The surface that the nanobody covers on ClpS, the Clp protease adapter protein from Actinomycetota, is formed by two helices and the neighbouring loops. It combines exposed hydrophobic side chains with acidic and basic ones.

Target sequence: MQATFAHATAPTLSSAPGTQTPPREITERKQSQEPPWKVILHNDDFTPMEHVVTVLRKVIPRMGVKRAMTIMLEAHTKGKAVVVKCHKELAELYQESLNNEGLISTIEPD

Starting nanobody sequence: DVQLQASGGGSVQAGGSLRLSCVASQNILDFDAMGWYRQVPGSQRERVALIASDVSSYAGSVEGRFTISRDNAKNSIYLQMNNLKPEDSAVYYCRAYTDDSYWGQGTQVTVSS

Predicted structure:
């Protein structure tokens, strides 16, 4: 694998050395410069509260019971709640997954 | 700093299978998600599959043929690629998401007709 790979990198940055050696797209922590997206849960009077909590915990990484209950109650009382803020691609995955489980979810830029 | 090492590429005839592996330098349970991307020369990298928590998604062109999976004990994700087509030929990259994101080195997949 000493092949030179010169490739356009994703929005993240990179570099590499050598005669015709590929630039290594060395990722670093960063890209907090990109605005995150919000995943929003909307009120749904027909979905049991227990199901909402269960689905939030299944779909969203590291979602605790207390936070899931808070989100569910906020959606119920205020019409909607922010579930999480994350990269757009993750927001898309979460929205699709929440919708597949019968919840009403949208995404928008933060 | 997260380091990702992808492997498992190679040459195969159309209809064949390959399994890619990506091992991370830290506990993958700390990531928000991981995924596989691919790139042909002259094009941007395209997302192939994404896995987060207990859910995953796929590009339409690979759905039903590719399966992403995760092994937390080995700090690894995998891409099982079945029924490969010449248009699947690309350099495949592993990506991990935190507040930012990290890319691994690519592994070449070549599918001949």
């Amino acid at each position: 694998m000493q092949a030179t790979f010169a490739h356009a990198t994703a929005p993240t940055l990179s570099s590499a050395p050598g005669t015709q050696t590929p630039p290594r797209e060395i990722t670093e922590r960063k890209q907090s410069q990109e605005p995150p997206w919000k995943v929003i849960l909307h009120n749904d009077d027909f979905t049991p509260m227990e199901h909402v909590v269960t689905v939030l915990r299944k779909v969203i990484p590291r979602m605790g019971v207390k936070r899931a209950m808070t989100i569910m109650l906020e959606a119920h009382t205020k019409g909607k709640a922010v579930v999480v803020k994350c990269h757009k691609e993750l927001a898309e995955l979460y929205q699709e997954s929440l919708n597949n489980e019968g919840l009403i979810s949208t995404i928008e830029p933060d | 700093d997260v380091q990702l090492q992808a492997s498992g590429g190679g040459s195969v005839q159309a209809g064949g299978s390959l399994r890619l592996s990506c091992v991370a330098s830290q506990n993958i349970l700390d990531f928000d998600a991981m995924g596989w991307y691919r790139q042909v020369p002259g094009s941007q990298r395209e997302r192939v599959a994404l896995i987060a928590s207990d859910v995953s998604s796929y590009a339409g062109s690979v759905e039903g043929r590719f399966t992403i999976s995760r092994d937390n004990a080995k700090n690894s994700i995998y891409l099982q690629m079945n029924n490969l087509k010449p248009e699947d030929s690309a350099v495949y990259y592993c990506r991990a998401y935190t507040d930012d994101s990290y890319w691994g080195q690519g592994t070449q997949v070549t599918v001949s007709s």

Residues are numbered sequentially along each chain, without an antibody numbering scheme. All structures and binding outcomes here come from computer prediction, not experiment.

One target helix presents Leu90, Leu93 and Tyr94 alongside the acidic Glu89, Glu92 and Glu96, with His87 just before it. The other ends at Arg57, Lys58 and Val59, leading into a loop of Ile60, Pro61 and Arg62. The binder's CDR1 meets target Arg62, CDR2 lies across the helices, CDR3 reaches target His87, and framework residues face target Glu89. Each variant is compared with the parent sequence, the best design up to that point.

## Variant 1: position 50

With Leu50→Gln in CDR2, predicted binding is much weaker. The leucine rests against target Glu89 and Leu93, whereas the variant cannot be placed reliably on the target. A polar amide is probably a poor substitute for hydrocarbon beside a target leucine.

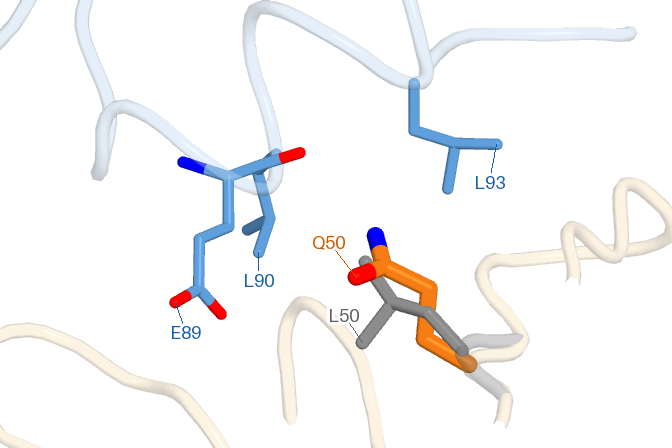
Binder Leu50→Gln near target Glu89, Leu90 and Leu93, with the old side chain gray, the new one orange and target residues blue. Here and below, any dashes link polar atoms that lie close in one sampled model; the text counts only contacts that most of the models share.

## Variant 2: positions 97 and 99

Tyr97→Glu and Asp99→Asn, both in CDR3, are predicted to be very harmful together. Binder Tyr97 lies against target His87 and Leu90 and hydrogen-bonds to Glu89, while binder Asp99 only grazes target His87. No dependable pose emerges. Exchanging a ring for a negative charge near target Glu89 is the likelier cause, though the edits are not separated.

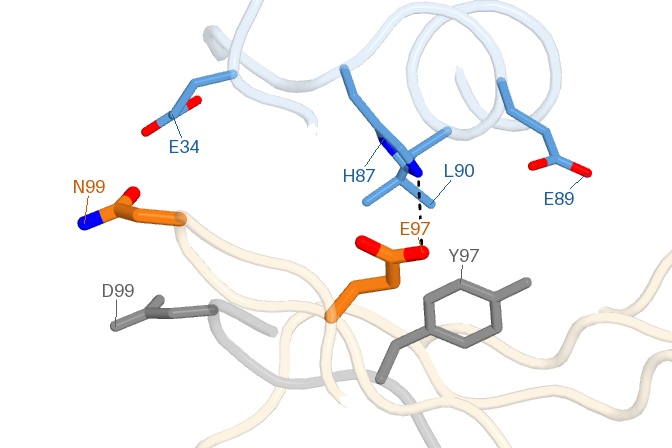
Binder Tyr97→Glu and Asp99→Asn, with target His87, Glu89 and Leu90.

## Variant 3: position 33

The Ala33→Gly variant, edited in CDR1, is predicted to bind more tightly. The alanine presses on target Leu90, which glycine hardly reaches. The binder resettles, and its Asp100 no longer leans on target Arg29. Lost contacts do not explain a gain, but removing the methyl group may allow a better overall fit. Gly33 joins the parent sequence.

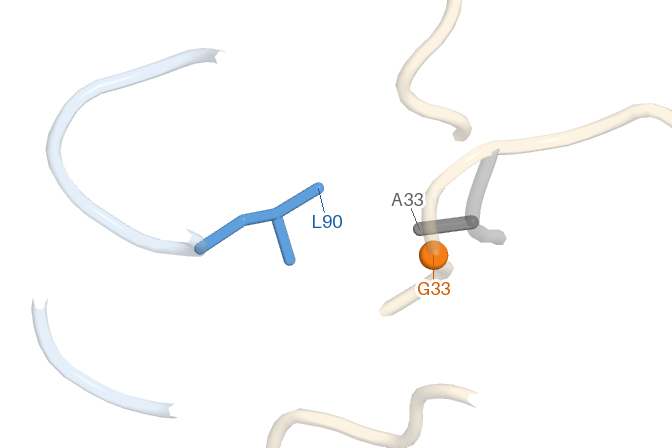
Binder Ala33→Gly beside target Leu90.

## Variant 4: positions 50 and 98

Leu50→Phe with Thr98→Gln leaves predicted binding about the same. Binder Leu50 contacts target Glu89 in this parent, whereas the ring spreads over target Leu90, Leu93 and Tyr94. Binder position 98 stays marginal. As the pose adjusts, binder Arg47 trades its salt bridge with target Glu92 for one with Glu96. Position 50 seems to tolerate a larger hydrophobe, but neither edit is kept.

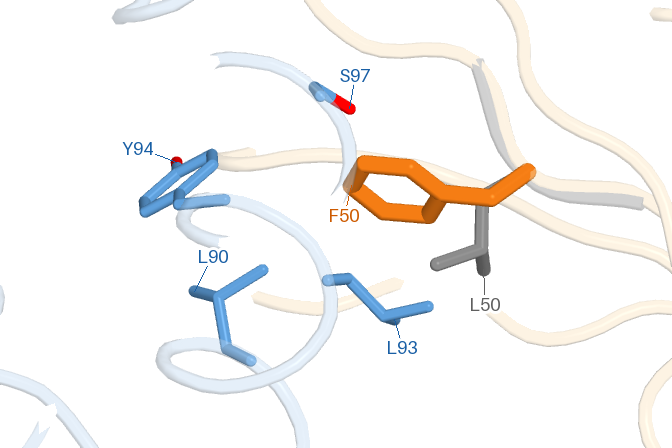
Binder Leu50→Phe with target Leu90, Leu93 and Tyr94.

## Variant 5: position 31

After Phe31→Asp in CDR1, the nanobody is predicted to bind far more weakly. The phenylalanine holds target Arg62 through a backbone hydrogen bond. The aspartate forms a salt bridge instead, as does binder Asp30, but the backbone bonds from binder Leu29 and Asp30 to that arginine vanish, along with binder Asp32's salt bridge. The phenylalanine may support a loop shape that is worth more than the new charge pairs.

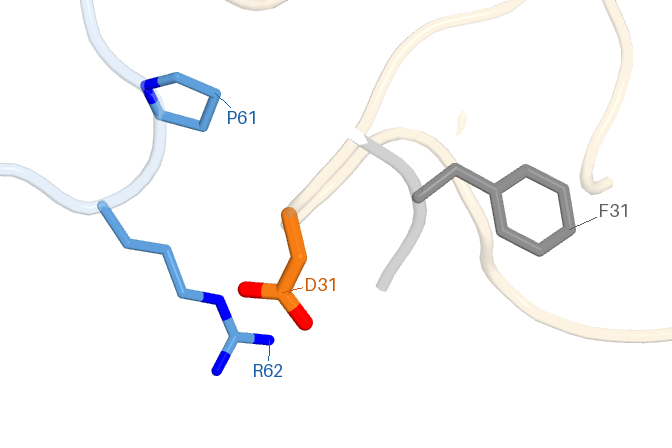
Binder Phe31→Asp with target Pro61 and Arg62.

## Variant 6: position 57

Ser57→Asp in CDR2 is predicted to be harmful. The serine merely brushes target Leu93, while the aspartate brings a negative charge close to target Glu96. Repulsion plausibly explains the result: even a peripheral residue can feel the charge of the surface opposite.

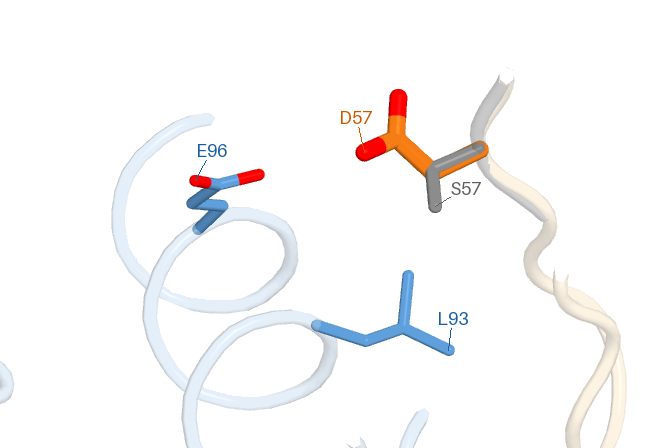
Binder Ser57→Asp with target Leu93 and Glu96.

## Variant 7: positions 31 and 32

The combination of Phe31→Glu and Asp32→Tyr is far inferior by the score. Binder Glu31 replaces a backbone bond to target Arg62 with a salt bridge. Binder Asp32 pairs with that arginine and bonds through its backbone to target Tyr94, but its replacement finds no lasting partner. Binder Leu29 and Asp30 again lose their backbone bonds, suggesting a similar disturbance of CDR1.

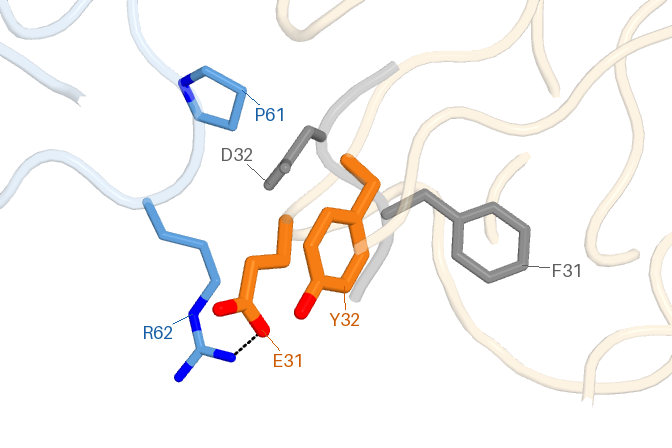
Binder Phe31→Glu and Asp32→Tyr with target Pro61 and Arg62.

## Variant 8: positions 31 and 32

When Phe31→Val accompanies Asp32→Gln, predicted binding is much weaker. Binder Val31 gives up the backbone bond to target Arg62 and only skims Pro61. Binder Gln32 keeps the backbone bond to target Tyr94 but, being neutral, cannot form the salt bridge. Binder Asp54 also loses its backbone bond to target Lys58. Either edit could be responsible.

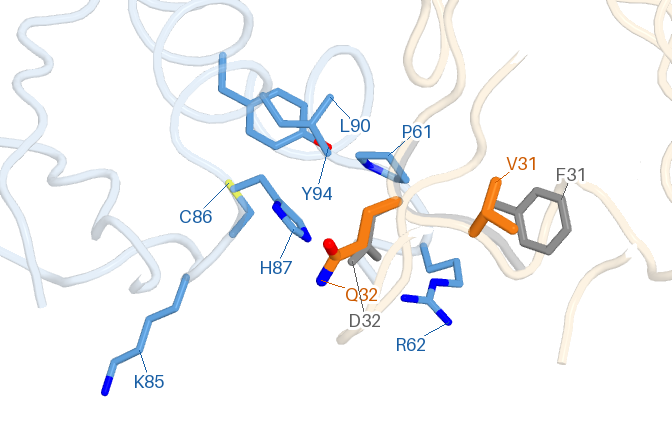
Binder Phe31→Val and Asp32→Gln with target Pro61, Arg62 and Tyr94.

## Variant 9: positions 97 and 101

Tyr97→Lys plus Ser101→Thr in CDR3 is predicted to be very harmful. The tyrosine covers target His87 and Leu90, the serine is barely involved, and the variant has no trustworthy pose. Lysine might seem suited to nearby target Glu89, but variants with either charge at binder position 97 fare badly, which suggests that the ring matters.

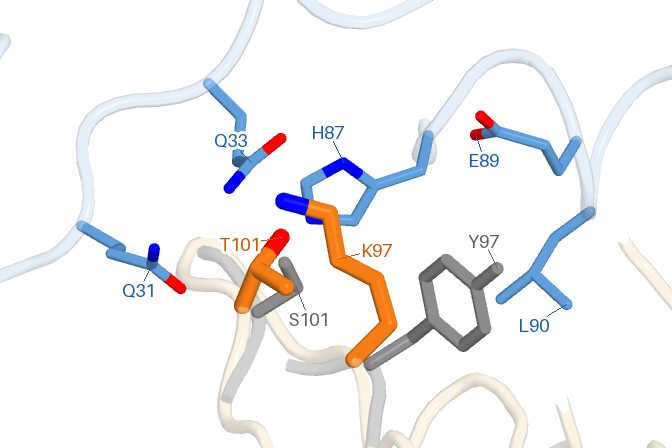
Binder Tyr97→Lys and Ser101→Thr with target Gln31, His87, Glu89 and Leu90.

## Variant 10: positions 54 and 97

With Asp54→Glu in CDR2 and Tyr97→Phe in CDR3, predicted binding is stronger. Binder Glu54 preserves both the packing and the backbone bond with target Lys58. Binder Phe97 still covers target His87 and Leu90, so the hydroxyl appears dispensable. In the adjusted pose, binder Tyr37 gains packing against target Glu89. Neither edit can be credited alone, and both are carried forward.

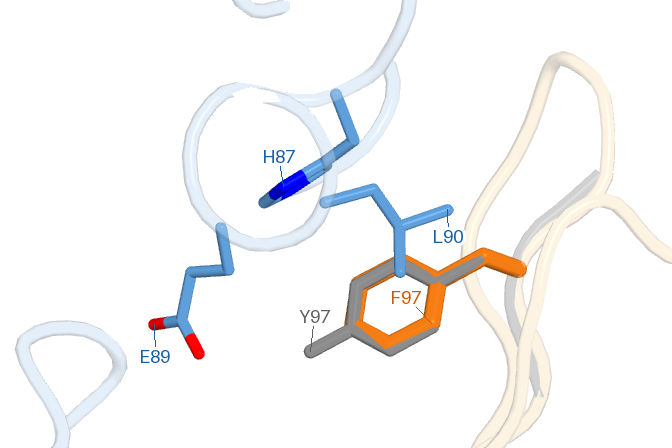
Binder Tyr97→Phe with target His87, Glu89 and Leu90.

## Variant 11: positions 29 and 97

Leu29→Thr in CDR1 together with Phe97→Glu gives a nanobody predicted to bind far more weakly. Binder Thr29 loses the backbone bond to target Arg62. Binder Glu97 still lies against target His87 and Leu90, yet binder Arg47 loses its salt bridges to target Glu89 and Glu92. A carboxylate probably suits this partly hydrophobic, acidic site poorly, although the CDR1 edit may contribute.

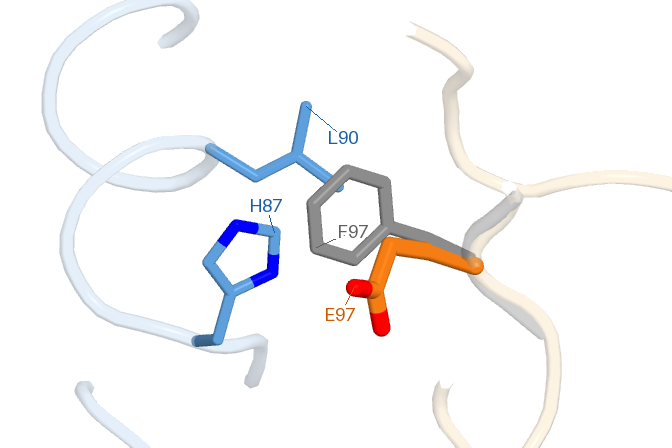
Binder Phe97→Glu with target His87 and Leu90.

## Variant 12: positions 100 and 102

The CDR3 pair Asp100→Asn and Tyr102→Asn is inferior by the score. The aspartate lightly touches target Arg29 and Ser32, and the tyrosine rests on target Thr27. Neither asparagine maintains a contact. These outlying interactions may add some support, or the edits may alter the loop's shape.

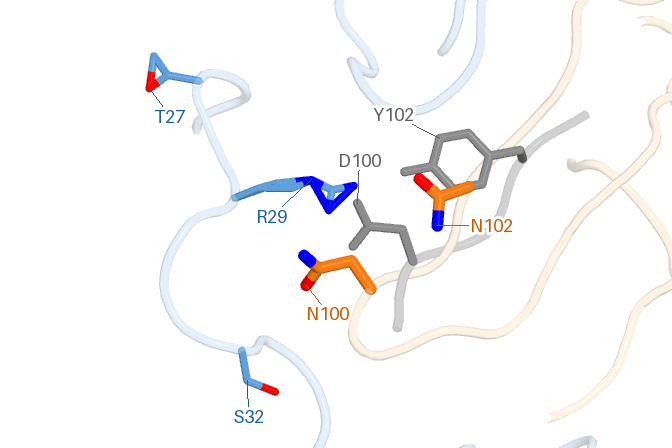
Binder Asp100→Asn and Tyr102→Asn with target Thr27, Arg29 and Ser32.

## Variant 13: positions 52 and 53

Ala52→Ser and Ser53→Asn in CDR2 are jointly predicted to be helpful. Binder Ser52 retains alanine's packing on target Tyr94 and adds a hydrogen bond to it. Binder Ser53 bonds to the backbone of target Lys58, whereas the asparagine reaches the backbones of target Arg57, Lys58 and Ile60 and nestles against Ile60 and Pro61. A helix end typically exposes carbonyl groups, which an amide is well suited to satisfy. Both edits enter the parent sequence.

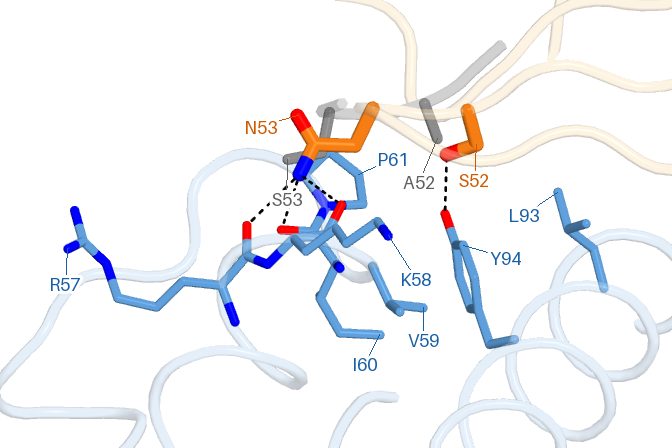
Binder Ala52→Ser and Ser53→Asn with target Arg57, Lys58, Ile60, Pro61 and Tyr94.

## Variant 14: positions 54 and 57

Glu54→Asp with Ser57→Gly is predicted to be harmless, though no better. Either acid at binder position 54 makes the same contacts with target Lys58, consistent with a bond made by the backbone. Binder Gly57, like serine, is uncharged and makes only glancing contact. The parent sequence stands.

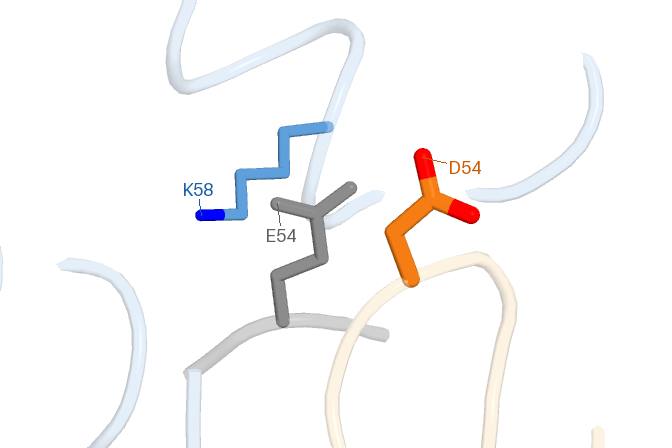
Binder Glu54→Asp beside target Lys58.

## Variant 15: positions 53 and 102

For Asn53→Val combined with Tyr102→Gln, predicted binding is much weaker. Valine still touches target Pro61, but its side chain cannot hydrogen-bond to the target backbone. Binder Ser52 loses its packing on target Tyr94, and binder Glu54 its backbone bond to target Lys58. Binder position 102 has no stable contact before or after, so losing the asparagine is the probable cause.

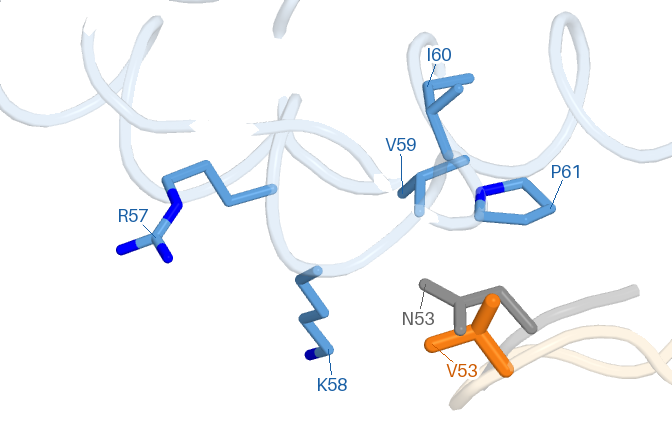
Binder Asn53→Val with target residues Arg57 to Pro61.

## Variant 16: position 55

Val55→Ile in CDR2 makes no clear difference to predicted binding. Both side chains sit against target Val59 and Leu93, and isoleucine exchanges contact with target Ser97 for Lys58 and Tyr94. The extra carbon seems to redistribute the packing without improving it, and valine stays.

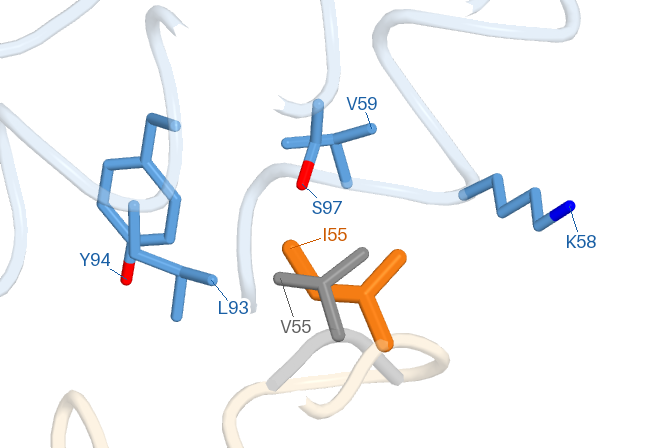
Binder Val55→Ile with target Lys58, Val59, Leu93, Tyr94 and Ser97.

## Variant 17: positions 33 and 50

Gly33→Arg with Leu50→Asp is far inferior by the score. Where glycine scarcely meets target Leu90, arginine extends across Leu90 and Leu93 and hydrogen-bonds to target Ser97. Binder Asp50 keeps contact with target Leu93 but loses Glu89. The pose moves, breaking the hydrogen bonds of binder Phe31, Asp32 and Tyr37 to target Arg62, Tyr94 and Glu89, respectively. Crowding and charge on a hydrophobic patch may both contribute.

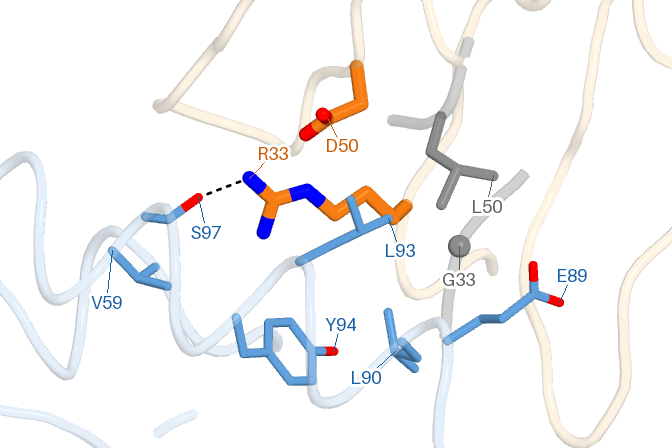
Binder Gly33→Arg and Leu50→Asp with target Glu89, Leu90, Leu93 and Ser97.

## What this surface favors

The best design is variant 13, which carries Ala33→Gly, Ala52→Ser, Ser53→Asn, Asp54→Glu and Tyr97→Phe. It is predicted to bind much more tightly than the starting nanobody, with a confidently modelled interface.

Final sequence: DVQLQASGGGSVQAGGSLRLSCVASQNILDFDGMGWYRQVPGSQRERVALISNEVSSYAGSVEGRFTISRDNAKNSIYLQMNNLKPEDSAVYYCRAFTDDSYWGQGTQVTVSS

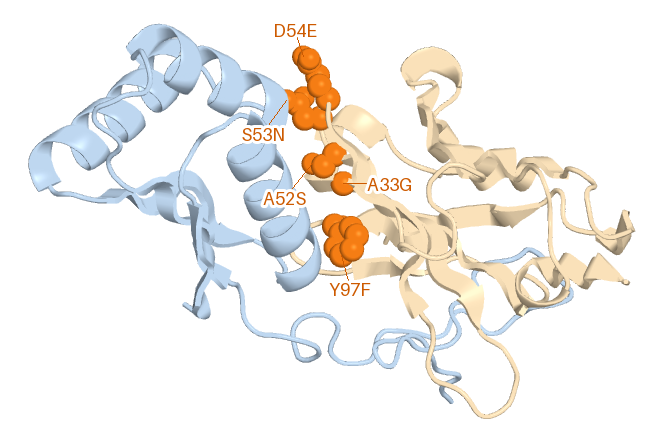
The final complex, with the target pale blue, the binder pale orange and the side chains that differ from the start as orange spheres.

The predictions favor hydrophobic cover for the target's Val59, His87, Leu90 and Leu93: an aromatic ring at binder position 97, leucine or phenylalanine at 50, and valine or isoleucine at 55, with glycine leaving room at 33. Beside this patch, they favor serine at 52 to bond with target Tyr94 and asparagine at 53 to engage the exposed target backbone, while either acid serves at 54.

Target Arg62 appears best held by an intact CDR1, with binder Leu29 and Phe31 offering backbone bonds and Asp32 a salt bridge. Binder Tyr37, Arg47 and Arg95, never edited here, complement target Glu89, and Arg47 also pairs with target Glu92.

The predictions disfavor polar or charged side chains at binder position 50, charges at 97, an acid at 57 facing target Glu96, and arginine at 33, although several of these appear only in paired edits. They also disfavor trading binder Phe31 for an acid, even when that creates a salt bridge.